Designing an antibody Fv against ECM15

The target is the UPF0045 protein ECM15 from Eremothecium gossypii: MSKLHTLVDICMVPLGTSSPSVSDYVTKIEKRIRESHLKSTMHSFGTTIEGPWDEVMSLIGQLHEYSHELGYVRIHTEMRLGTRTDKQQTAQDKVDVVEKKLSDY

The starting binder is an antibody Fv: VH: QVQLVQSGAEVKKPGASVKVSCKASGYTFTKYYMHWVRQAPGQGLEWMGYIIPSSGAAKYAQNFQDRVTMTRDTSISTAYMELSRLRSDDTAVYYCARPLTWVNTGDLAYWGQGTTVTVSS VL: DIVMSQSPSSLSASVGDRVTITCKSSQSLYYKSSKRNGLAWYQQKPGKSPKLLIYWADKLQSGVPDRFSGSGSGTDFTLTISSLQPEDFATYYCQQYDYTITFGQGTKLEIK

Modelled complex:
């Protein structure tokens, strides 16, 4: 098992549907992410997920399988992943640092 | 129905190894984590680690890191826990346990019947 | 690692009593994303496997009688049995999960 701590921003999109709206799909995916013990933050362009590498990747794989069980035949996923070995830093830590600096103005 | 059936009781001498099996049925084996938890006589529950059956990746509790190996055989839906260099304080009941859902990986809803391992000289 | 402390270590009670068991964690168990606490309660009878009672601190597992309830947030959690039944005499464990699992030392509930 990898010892890497992973911060990923993920956007899963079904392809080839008859509707341009994907809000029902996004809601189902977000619900499953929030039912996990992995820390997450939903935002306008996706969801940030944080945790051990193997747990994060397992969840993402299972979300793809879940998507196909829902009847979506093609899923496109964009991910931006970060790891670091010199310091544990969360997505919220990065936001908190900026917010504190802004408040000092 | 979810069932976890473990291998039978074992008697071992100090310095030996033991390998306990846990056969799963009633669900898709590769979809859920599998945990191992032990309990010494008269003592509380002690978490040993888990395996992710789809990838074979395992995480071990720090106290067991040097001595435990968790594996699985997906073709027979079976998880294994092997503990080496046994000593008398490894005498315990060893449980496999499956989490509640595929996303909730730590709330242990389904347990095997337990396997008693006795380590005596 | 997160340390889980249960109180009391043992308890004697009569059928019909209201019973309260507490669990304290060394770190907050609160998840901002889900607005839930990562704490579970288990029941174990002699010679039997543990049984999940409560998860996310206050969610009742399927098949568990509603006389069991969980409460608390952050570091302080409580399991309550509103009216004790003969089958409730057991040992109770709290558990956290933050990538690793830690159990409390247990609370033995005995008949008075």
């Amino acid at each position: 098992m990898s010892k890497l701590h992973t911060l990923v921003d993920i956007c899963m999109v079904p392809l080839g549907t008859s509707s341009p709206s994907v809000s029902d799909y996004v809601t189902k995916i977000e619900k499953r992410i929030r039912e996990s013990h992995l820390k997450s933050t939903m935002h306008s362009f996706g969801t940030t997920i944080e945790g051990p590498w193997d747990e994060v990747m397992s969840l993402i794989g299972q979300l793809h399988e879940y998507s196909h069980e829902l009847g979506y035949v093609r899923i496109h996923t964009e991910m931006r992943l970060g790891t670091r070995t010199d310091k544990q830093q969360t997505a919220q830590d990065k936001v908190d640092v900026v917010e504190k600096k802004l408040s000092d103005y | 129905q979810v069932q976890l059936v473990q291998s039978g009781a074992e008697v071992k001498k100090p310095g030996a190894s033991v390998k306990v099996s846990c056969k799963a049925s009633g669900y898709t084996f590769t979809k859920y984590y599998m945990h191992w938890v032990r309990q010494a006589p008269g003592q509380g529950l002690e978490w040993m680690g888990y395996i992710i059956p789809s990838s074979g990746a395992a995480k071990y509790a720090q106290n067991f890191q040097d001595r435990v190996t968790m594996t699985r055989d997906t073709s027979i839906s079976t998880a294994y826990m092997e503990l080496s260099r046994l000593r008398s304080d490894d005498t315990a009941v060893y449980y496999c346990a499956r989490p509640l859902t595929w996303v909730n990986t730590g709330d242990l809803a389904y347990w095997g019947q337990g396997t008693t391992v006795t380590v005596s000289s | 690692d997160i340390v889980m402390s249960q109180s009391p270590s043992s308890l004697s009670a009569s059928v019909g009593d209201r019973v309260t068991i507490t669990c304290k964690s060394s770190q907050s168990l609160y998840y901002k994303s889900s607005k839930r606490n990562g704490l579970a309660w288990y029941q174990q009878k002699p010679g039997k496997s543990p049984k999940l009672l409560i998860y996310w601190a206050d969610k009742l597992q399927s098949g568990v009688p509603d006389r069991f309830s969980g409460s608390g947030s952050g570091t302080d959690f409580t399991l309550t049995i509103s009216s004790l039944q003969p089958e409730d005499f057991a040992t109770y464990y709290c558990q956290q999960y933050d990538y690793t699992i830690t159990f409390g030392q247990g609370t033995k509930l005995e008949i008075k």

The site is largely helical, taking in target Arg32 to Glu35 and Asp54 to Glu69, along with Met1 and the loop and strand from Ser36 to Ser40. Binder residues carry HC or LC for heavy or light chain, and unlabelled residues are the target's. Numbering is sequential along each chain. All structures and effects on binding are computed predictions, not measurements.

In round 1, HC Asn104 grazes Glu35 and His37, and LC Arg36 grazes Glu35. What follows from HC p.Asn104Tyr with LC p.Arg36Lys?

Result: The pair probably ranks lower than the start, which remains the running best. The tyrosine rests against His37 and the lysine finds no steady partner. LC Tyr31 loses its hydrogen bond to the His37 backbone, which may outweigh the new packing.

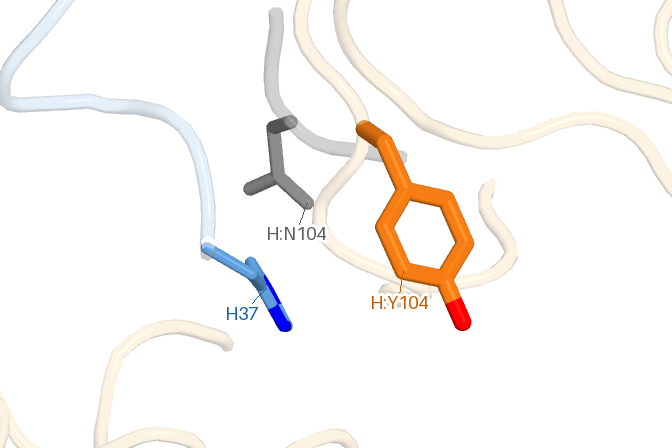
HC p.Asn104Tyr beside target His37, with the old binder overlaid on the new pose, the old side chain gray, the new orange and target residues blue. The close-ups each come from a single predicted structure, whose polar contacts are dashed; the text goes by what most predictions agree on, which may be fewer bonds.

Round 2 combines LC p.Tyr97Ser and LC p.Asp98Tyr. The original tyrosine lies against His37, while the aspartate has no lasting contact. How does the pair fare?

Result: It ranks about level and is set aside. The serine hydrogen-bonds to His37 and the new tyrosine meets Lys39, gains perhaps offset by packing lost elsewhere at Met1 and Pro52.

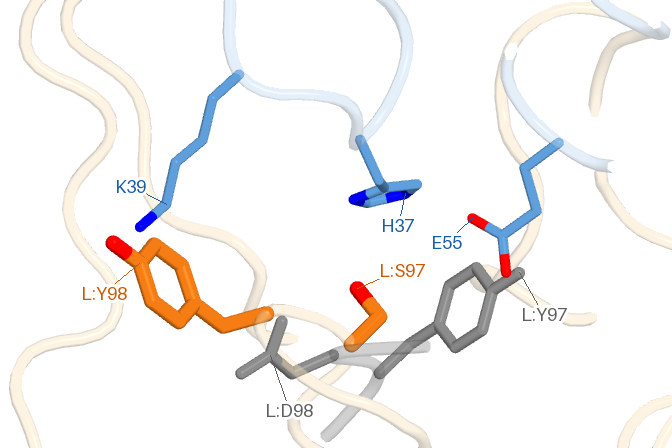
LC p.Tyr97Ser and LC p.Asp98Tyr with target His37, Lys39 and Glu55.

HC Lys31 forms a salt bridge with Glu69 and a backbone hydrogen bond to Gln62. LC Tyr99 covers Leu38, Gly51 and Pro52 and hydrogen-bonds to the Glu50 backbone. What do HC p.Lys31Ser and LC p.Tyr99Asp do in round 3?

Result: The design scores far below the running best, and no reliable pose emerges. Losing the charge pair, the aromatic packing or both could be responsible.

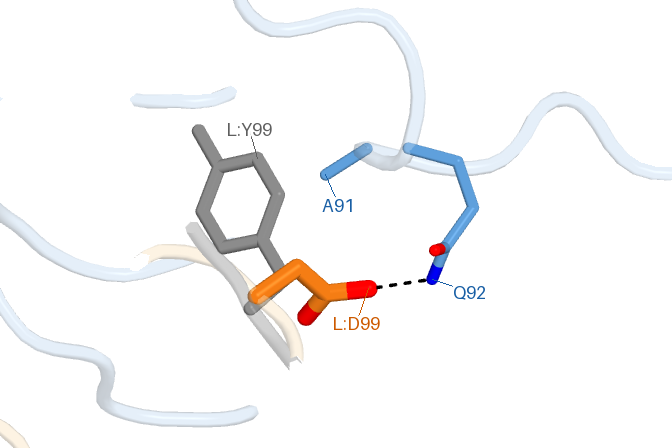
LC p.Tyr99Asp with target Ala91 and Gln92, the old binder overlaid on the new pose.

Round 4 brings HC p.Thr105Asn and LC p.Trp56Leu. The threonine brushes His37, and the tryptophan leans on Ser36 and His37. Which way does the prediction move?

Result: The predicted effect is negative. The asparagine still only brushes His37, the leucine makes no steady contact, and LC Tyr31 loses its bond to the His37 backbone. A looser hold on this loop is a plausible cause.

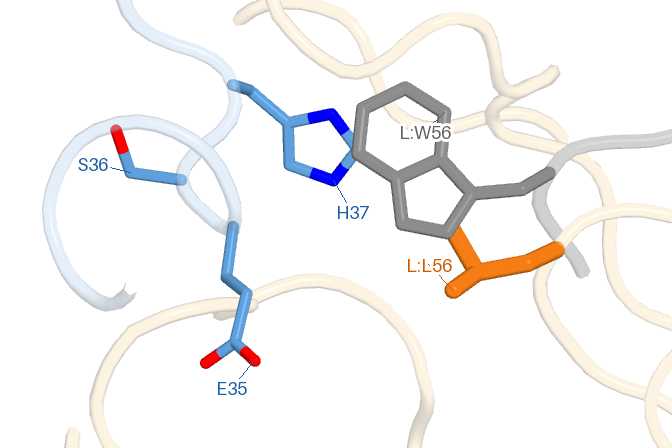
LC p.Trp56Leu with target Glu35, Ser36 and His37.

HC Trp102 sits against Arg32, Gln62, Leu63 and Tyr66, while HC Asn104 skims Glu35 and His37. What if round 5 relocates the tryptophan within CDR-H3, through HC p.Trp102Gln and HC p.Asn104Trp?

Result: By the model, this design is far less likely to bind, and its placement is uncertain. A tryptophan two positions along apparently cannot replace the original, though either mutation could do harm.

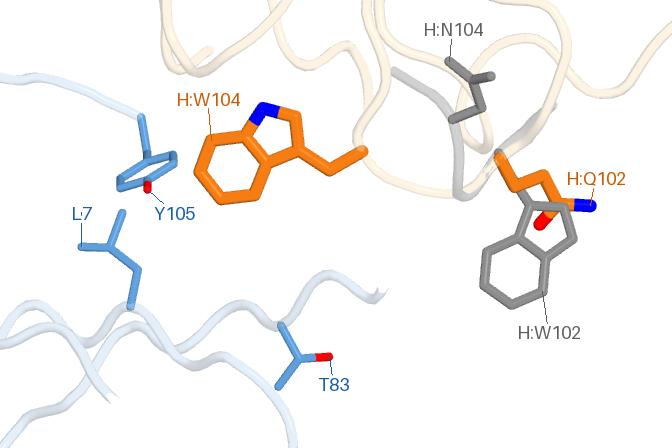
HC p.Trp102Gln and HC p.Asn104Trp with target Leu7, Thr83 and Tyr105, the old binder overlaid on the new pose.

In round 6, HC Gly106 has no steady contact and LC Ser34 just reaches Arg34. What comes of HC p.Gly106Leu with LC p.Ser34Asn?

Result: The pair scores slightly above the start and becomes the running best. The leucine settles against His37, and the asparagine hydrogen-bonds to the Arg34 backbone. Both longer side chains seem to close gaps, so the credit cannot be divided.

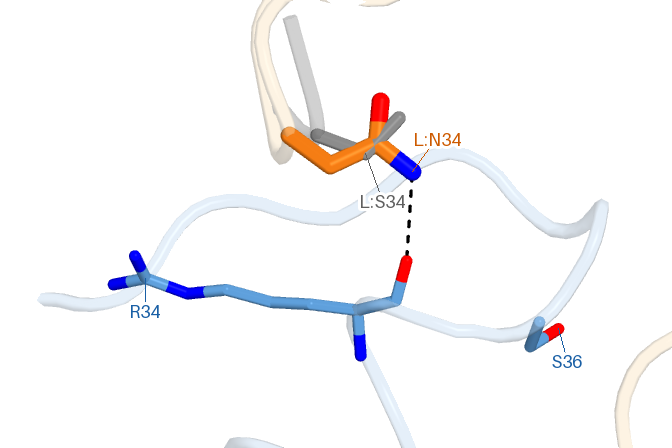
LC p.Ser34Asn with target Arg34 and Ser36.

Round 7 tries HC p.Ala58Leu, where the CDR-H2 alanine only grazes Met1. Does a larger hydrophobic side chain matter here?

Result: The rank hardly moves, and the alanine stays. The leucine has no lasting target contact, so its extra surface probably goes unused.

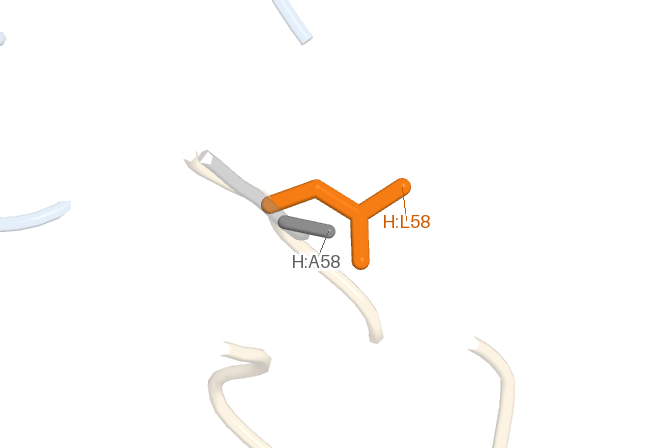
HC p.Ala58Leu, the old binder overlaid on the new pose, with no target residue near enough to draw.

Round 8 replaces that same alanine near Met1 through HC p.Ala58Met. What does a flexible, unbranched chain do?

Result: The predicted effect is neutral, and the mutation is dropped. Methionine merely brushes Met1, suggesting that this position offers little to pack against.

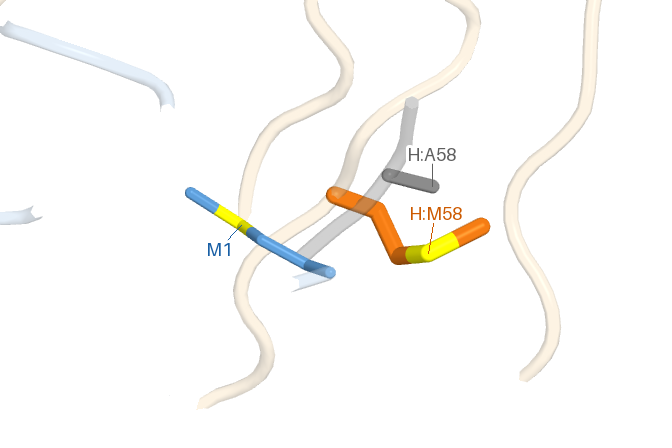
HC p.Ala58Met beside target Met1.

In the running best, HC Thr105 skims His37, and LC Trp56 now only skims Glu35, Ser36 and His37. How does round 9 fare with HC p.Thr105Asn and LC p.Trp56His?

Result: It scores about the same and is not kept. The asparagine lies against His37, while the histidine has no steady partner. With the tryptophan already loosely engaged, there may be little to lose.

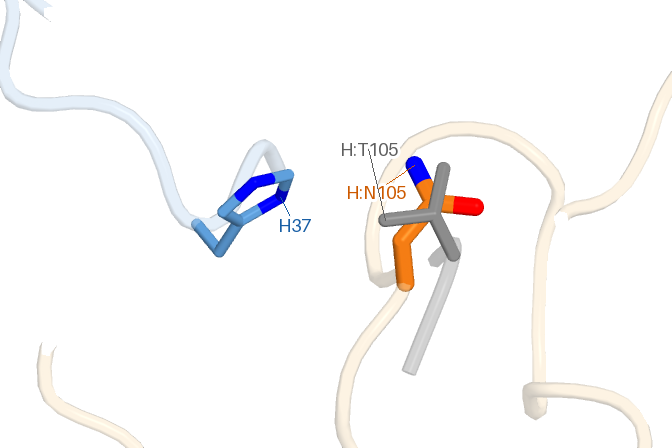
HC p.Thr105Asn beside target His37.

LC Lys32 currently rests on Gln92, and LC Asp98 now forms a salt bridge with Lys39. What happens in round 10 with LC p.Lys32Asp and LC p.Asp98Tyr?

Result: Predicted binding is essentially unchanged, and the running best stands. Both contacts disappear, but LC Asn34 and LC Trp56 engage Ser36, which may compensate.

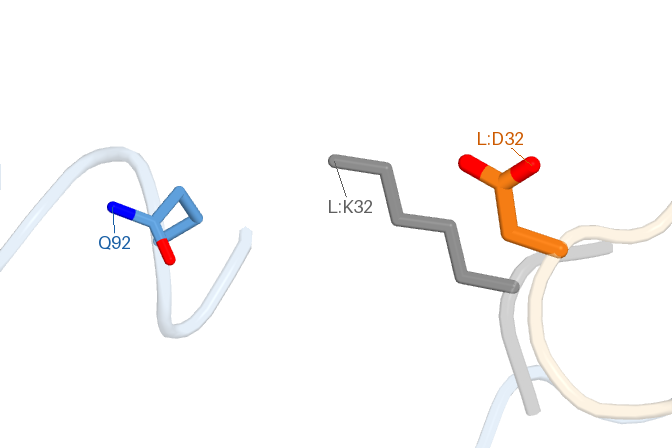
LC p.Lys32Asp with target Gln92.

Round 11 pairs HC p.Val103Arg with LC p.Lys32Gln. The valine nestles against Arg32, Glu35 and Ser36, and the lysine against Gln92. Where does this design rank?

Result: It ranks lower. The glutamine keeps the Gln92 contact. The arginine gains a salt bridge to Glu35 and backbone hydrogen bonds with His37, but brings its positive charge close to Arg32. That repulsion may outweigh the gains.

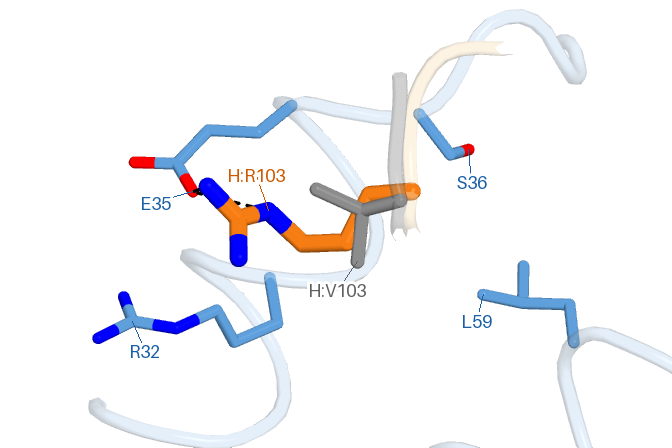
HC p.Val103Arg with target Arg32, Glu35, Ser36 and Leu59.

HC Ile52 lies against Asp54 and Ser58 on a target helix. What does HC p.Ile52Lys do on its own in round 12?

Result: It is predicted to weaken binding greatly. The lysine touches and hydrogen-bonds to Ser58, but gives up the Asp54 packing and forms no salt bridge. Despite the nearby acids, this spot seems to suit a compact nonpolar group.

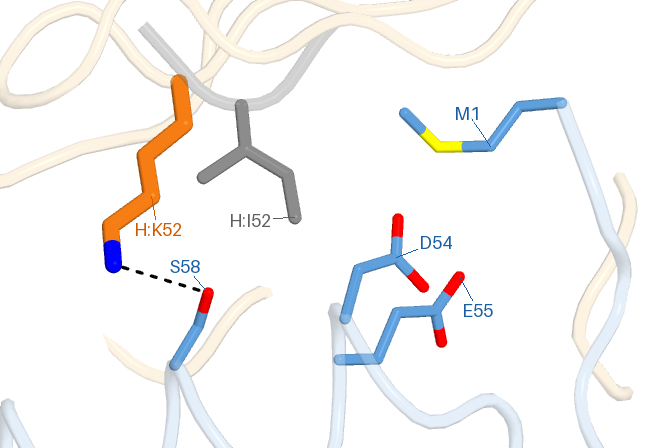
HC p.Ile52Lys with target Met1, Asp54, Glu55 and Ser58.

Round 13 introduces HC p.Trp102His and LC p.Asp98Thr. The tryptophan presently covers Arg32, Gln62 and Tyr66, and the aspartate pairs with Lys39. What is the effect?

Result: The design ranks far lower. The histidine only grazes Arg32 and Gln62, and the threonine has no steady contact. Since round 10 tolerates losing the salt bridge, the smaller ring is the likelier cause.

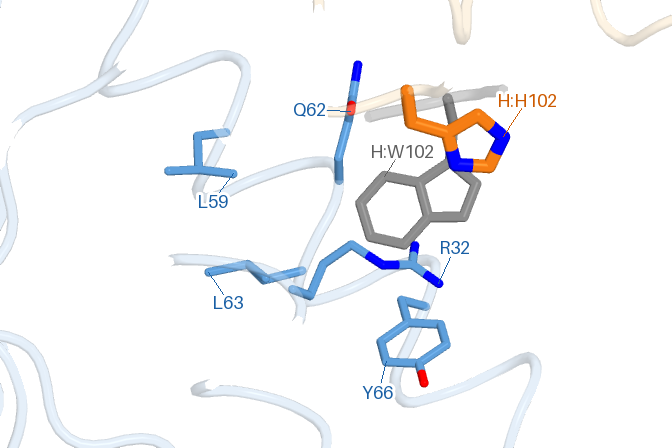
HC p.Trp102His with target Arg32, Leu59, Gln62, Leu63 and Tyr66.

In round 14, HC p.Ile52Arg replaces the isoleucine on Asp54 and Ser58, and LC p.Asp98Tyr replaces the partner of Lys39. How does the model respond?

Result: The predicted effect is strongly negative, with no dependable pose to inspect. By analogy with round 12, the long, positive side chain at HC position 52 is the main suspect.

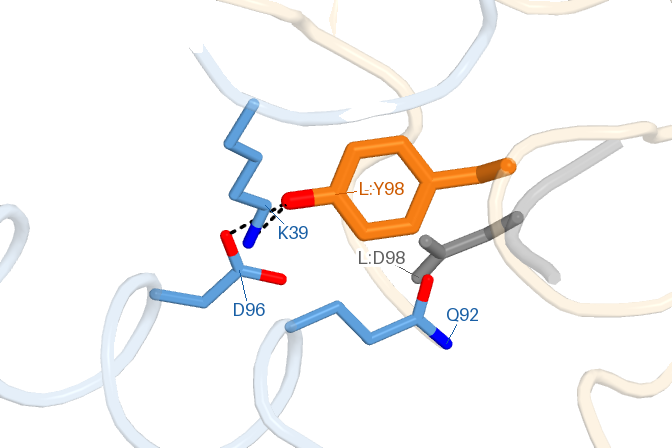
LC p.Asp98Tyr with target Lys39, Gln92 and Asp96, the old binder overlaid on the new pose.

HC Asn104 and LC Trp56 both lightly touch Glu35 and His37, and the tryptophan also brushes Ser36. What do HC p.Asn104Ser and LC p.Trp56His bring in round 15?

Result: The pair scores below the running best. The serine only just reaches Glu35, and the histidine holds no contact. Round 9 tolerates that histidine, which points tentatively to the serine.

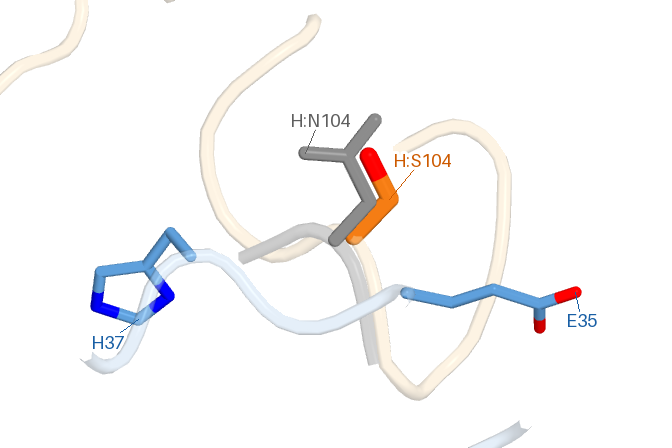
HC p.Asn104Ser with target Glu35 and His37.

Round 16 takes LC p.Tyr97Ser alone, replacing the CDR-L3 ring that rests on His37. What does it do without its round 2 companion?

Result: It is predicted to strengthen binding and joins the running best. The serine still meets His37, while HC Lys59 gains a salt bridge to Glu55 and LC Trp56 settles on Ser36. Less bulk may let neighbours seat better. Round 2 differs in background as well as companion, so its flat outcome cannot be pinned on either.

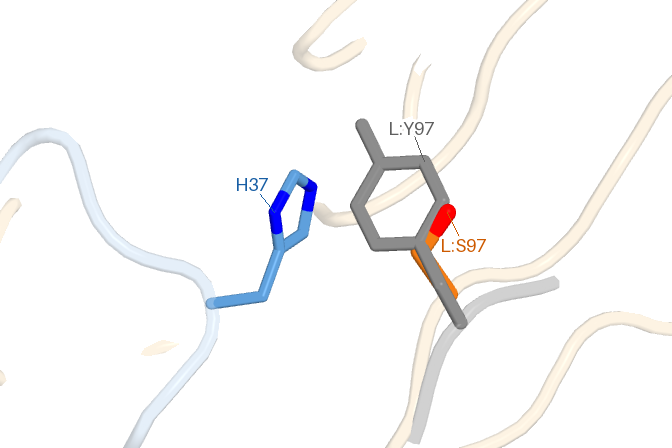
LC p.Tyr97Ser beside target His37.

HC Val103 now lies against Arg32 and Glu35, and LC Asp98 still pairs with Lys39. What follows from HC p.Val103Ala and LC p.Asp98Tyr in round 17?

Result: The design is more likely to bind, by the model, and both mutations are kept. The alanine retains Arg32, the new tyrosine skims Lys39, and LC Tyr99 gains a hydrogen bond to Lys39. Less crowding near Arg32 or the new bond could explain the gain, but neither mutation is tested alone.

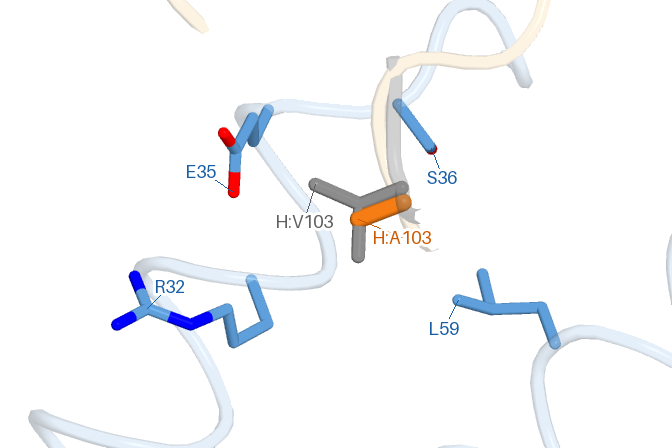
HC p.Val103Ala with target Arg32, Glu35, Ser36 and Leu59.

This design is the overall best, ranking far higher than the start with a confidently predicted interface. It carries HC p.Val103Ala, HC p.Gly106Leu, LC p.Ser34Asn, LC p.Tyr97Ser and LC p.Asp98Tyr: VH: QVQLVQSGAEVKKPGASVKVSCKASGYTFTKYYMHWVRQAPGQGLEWMGYIIPSSGAAKYAQNFQDRVTMTRDTSISTAYMELSRLRSDDTAVYYCARPLTWANTLDLAYWGQGTTVTVSS VL: DIVMSQSPSSLSASVGDRVTITCKSSQSLYYKSNKRNGLAWYQQKPGKSPKLLIYWADKLQSGVPDRFSGSGSGTDFTLTISSLQPEDFATYYCQQSYYTITFGQGTKLEIK

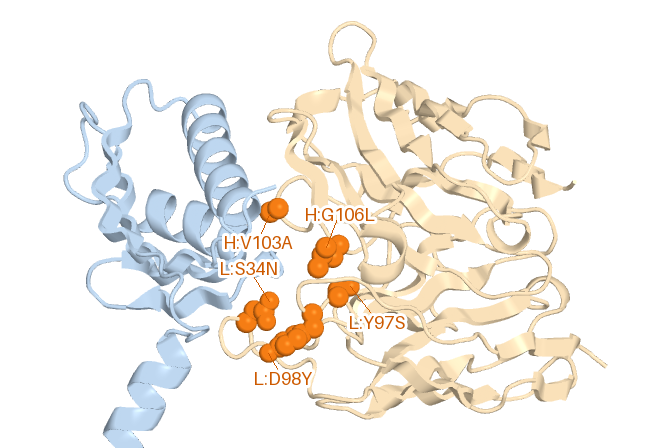
The whole final complex, with the target pale blue, the binder pale orange and side chains that differ from the start as orange spheres.

So what does this target want from a binder? On the helices, the predictions favor a broad aromatic, HC Trp102, against Arg32, Gln62, Leu63 and Tyr66, and a branched nonpolar residue, HC Ile52, against Asp54 and Ser58. They also favor retaining HC Lys31 opposite Glu69 and LC Tyr99, now on Lys39, although these are only changed together. HC Tyr50, never varied, adds a hydrogen bond to Glu55.

Around target His37, the favored design mixes packing from HC Leu106, LC Trp56 and a small LC Ser97 with hydrogen bonds from HC Asp107 and LC Tyr31, while LC Asn34 holds the nearby Arg34 backbone. On paired evidence, the predictions lean toward a small, uncharged side chain at HC position 103 and toward keeping HC Asn104. Extra bulk at HC position 58 earns nothing. They argue against a smaller residue at HC position 102, long positive side chains at HC position 52, and probably a positive charge beside target Arg32.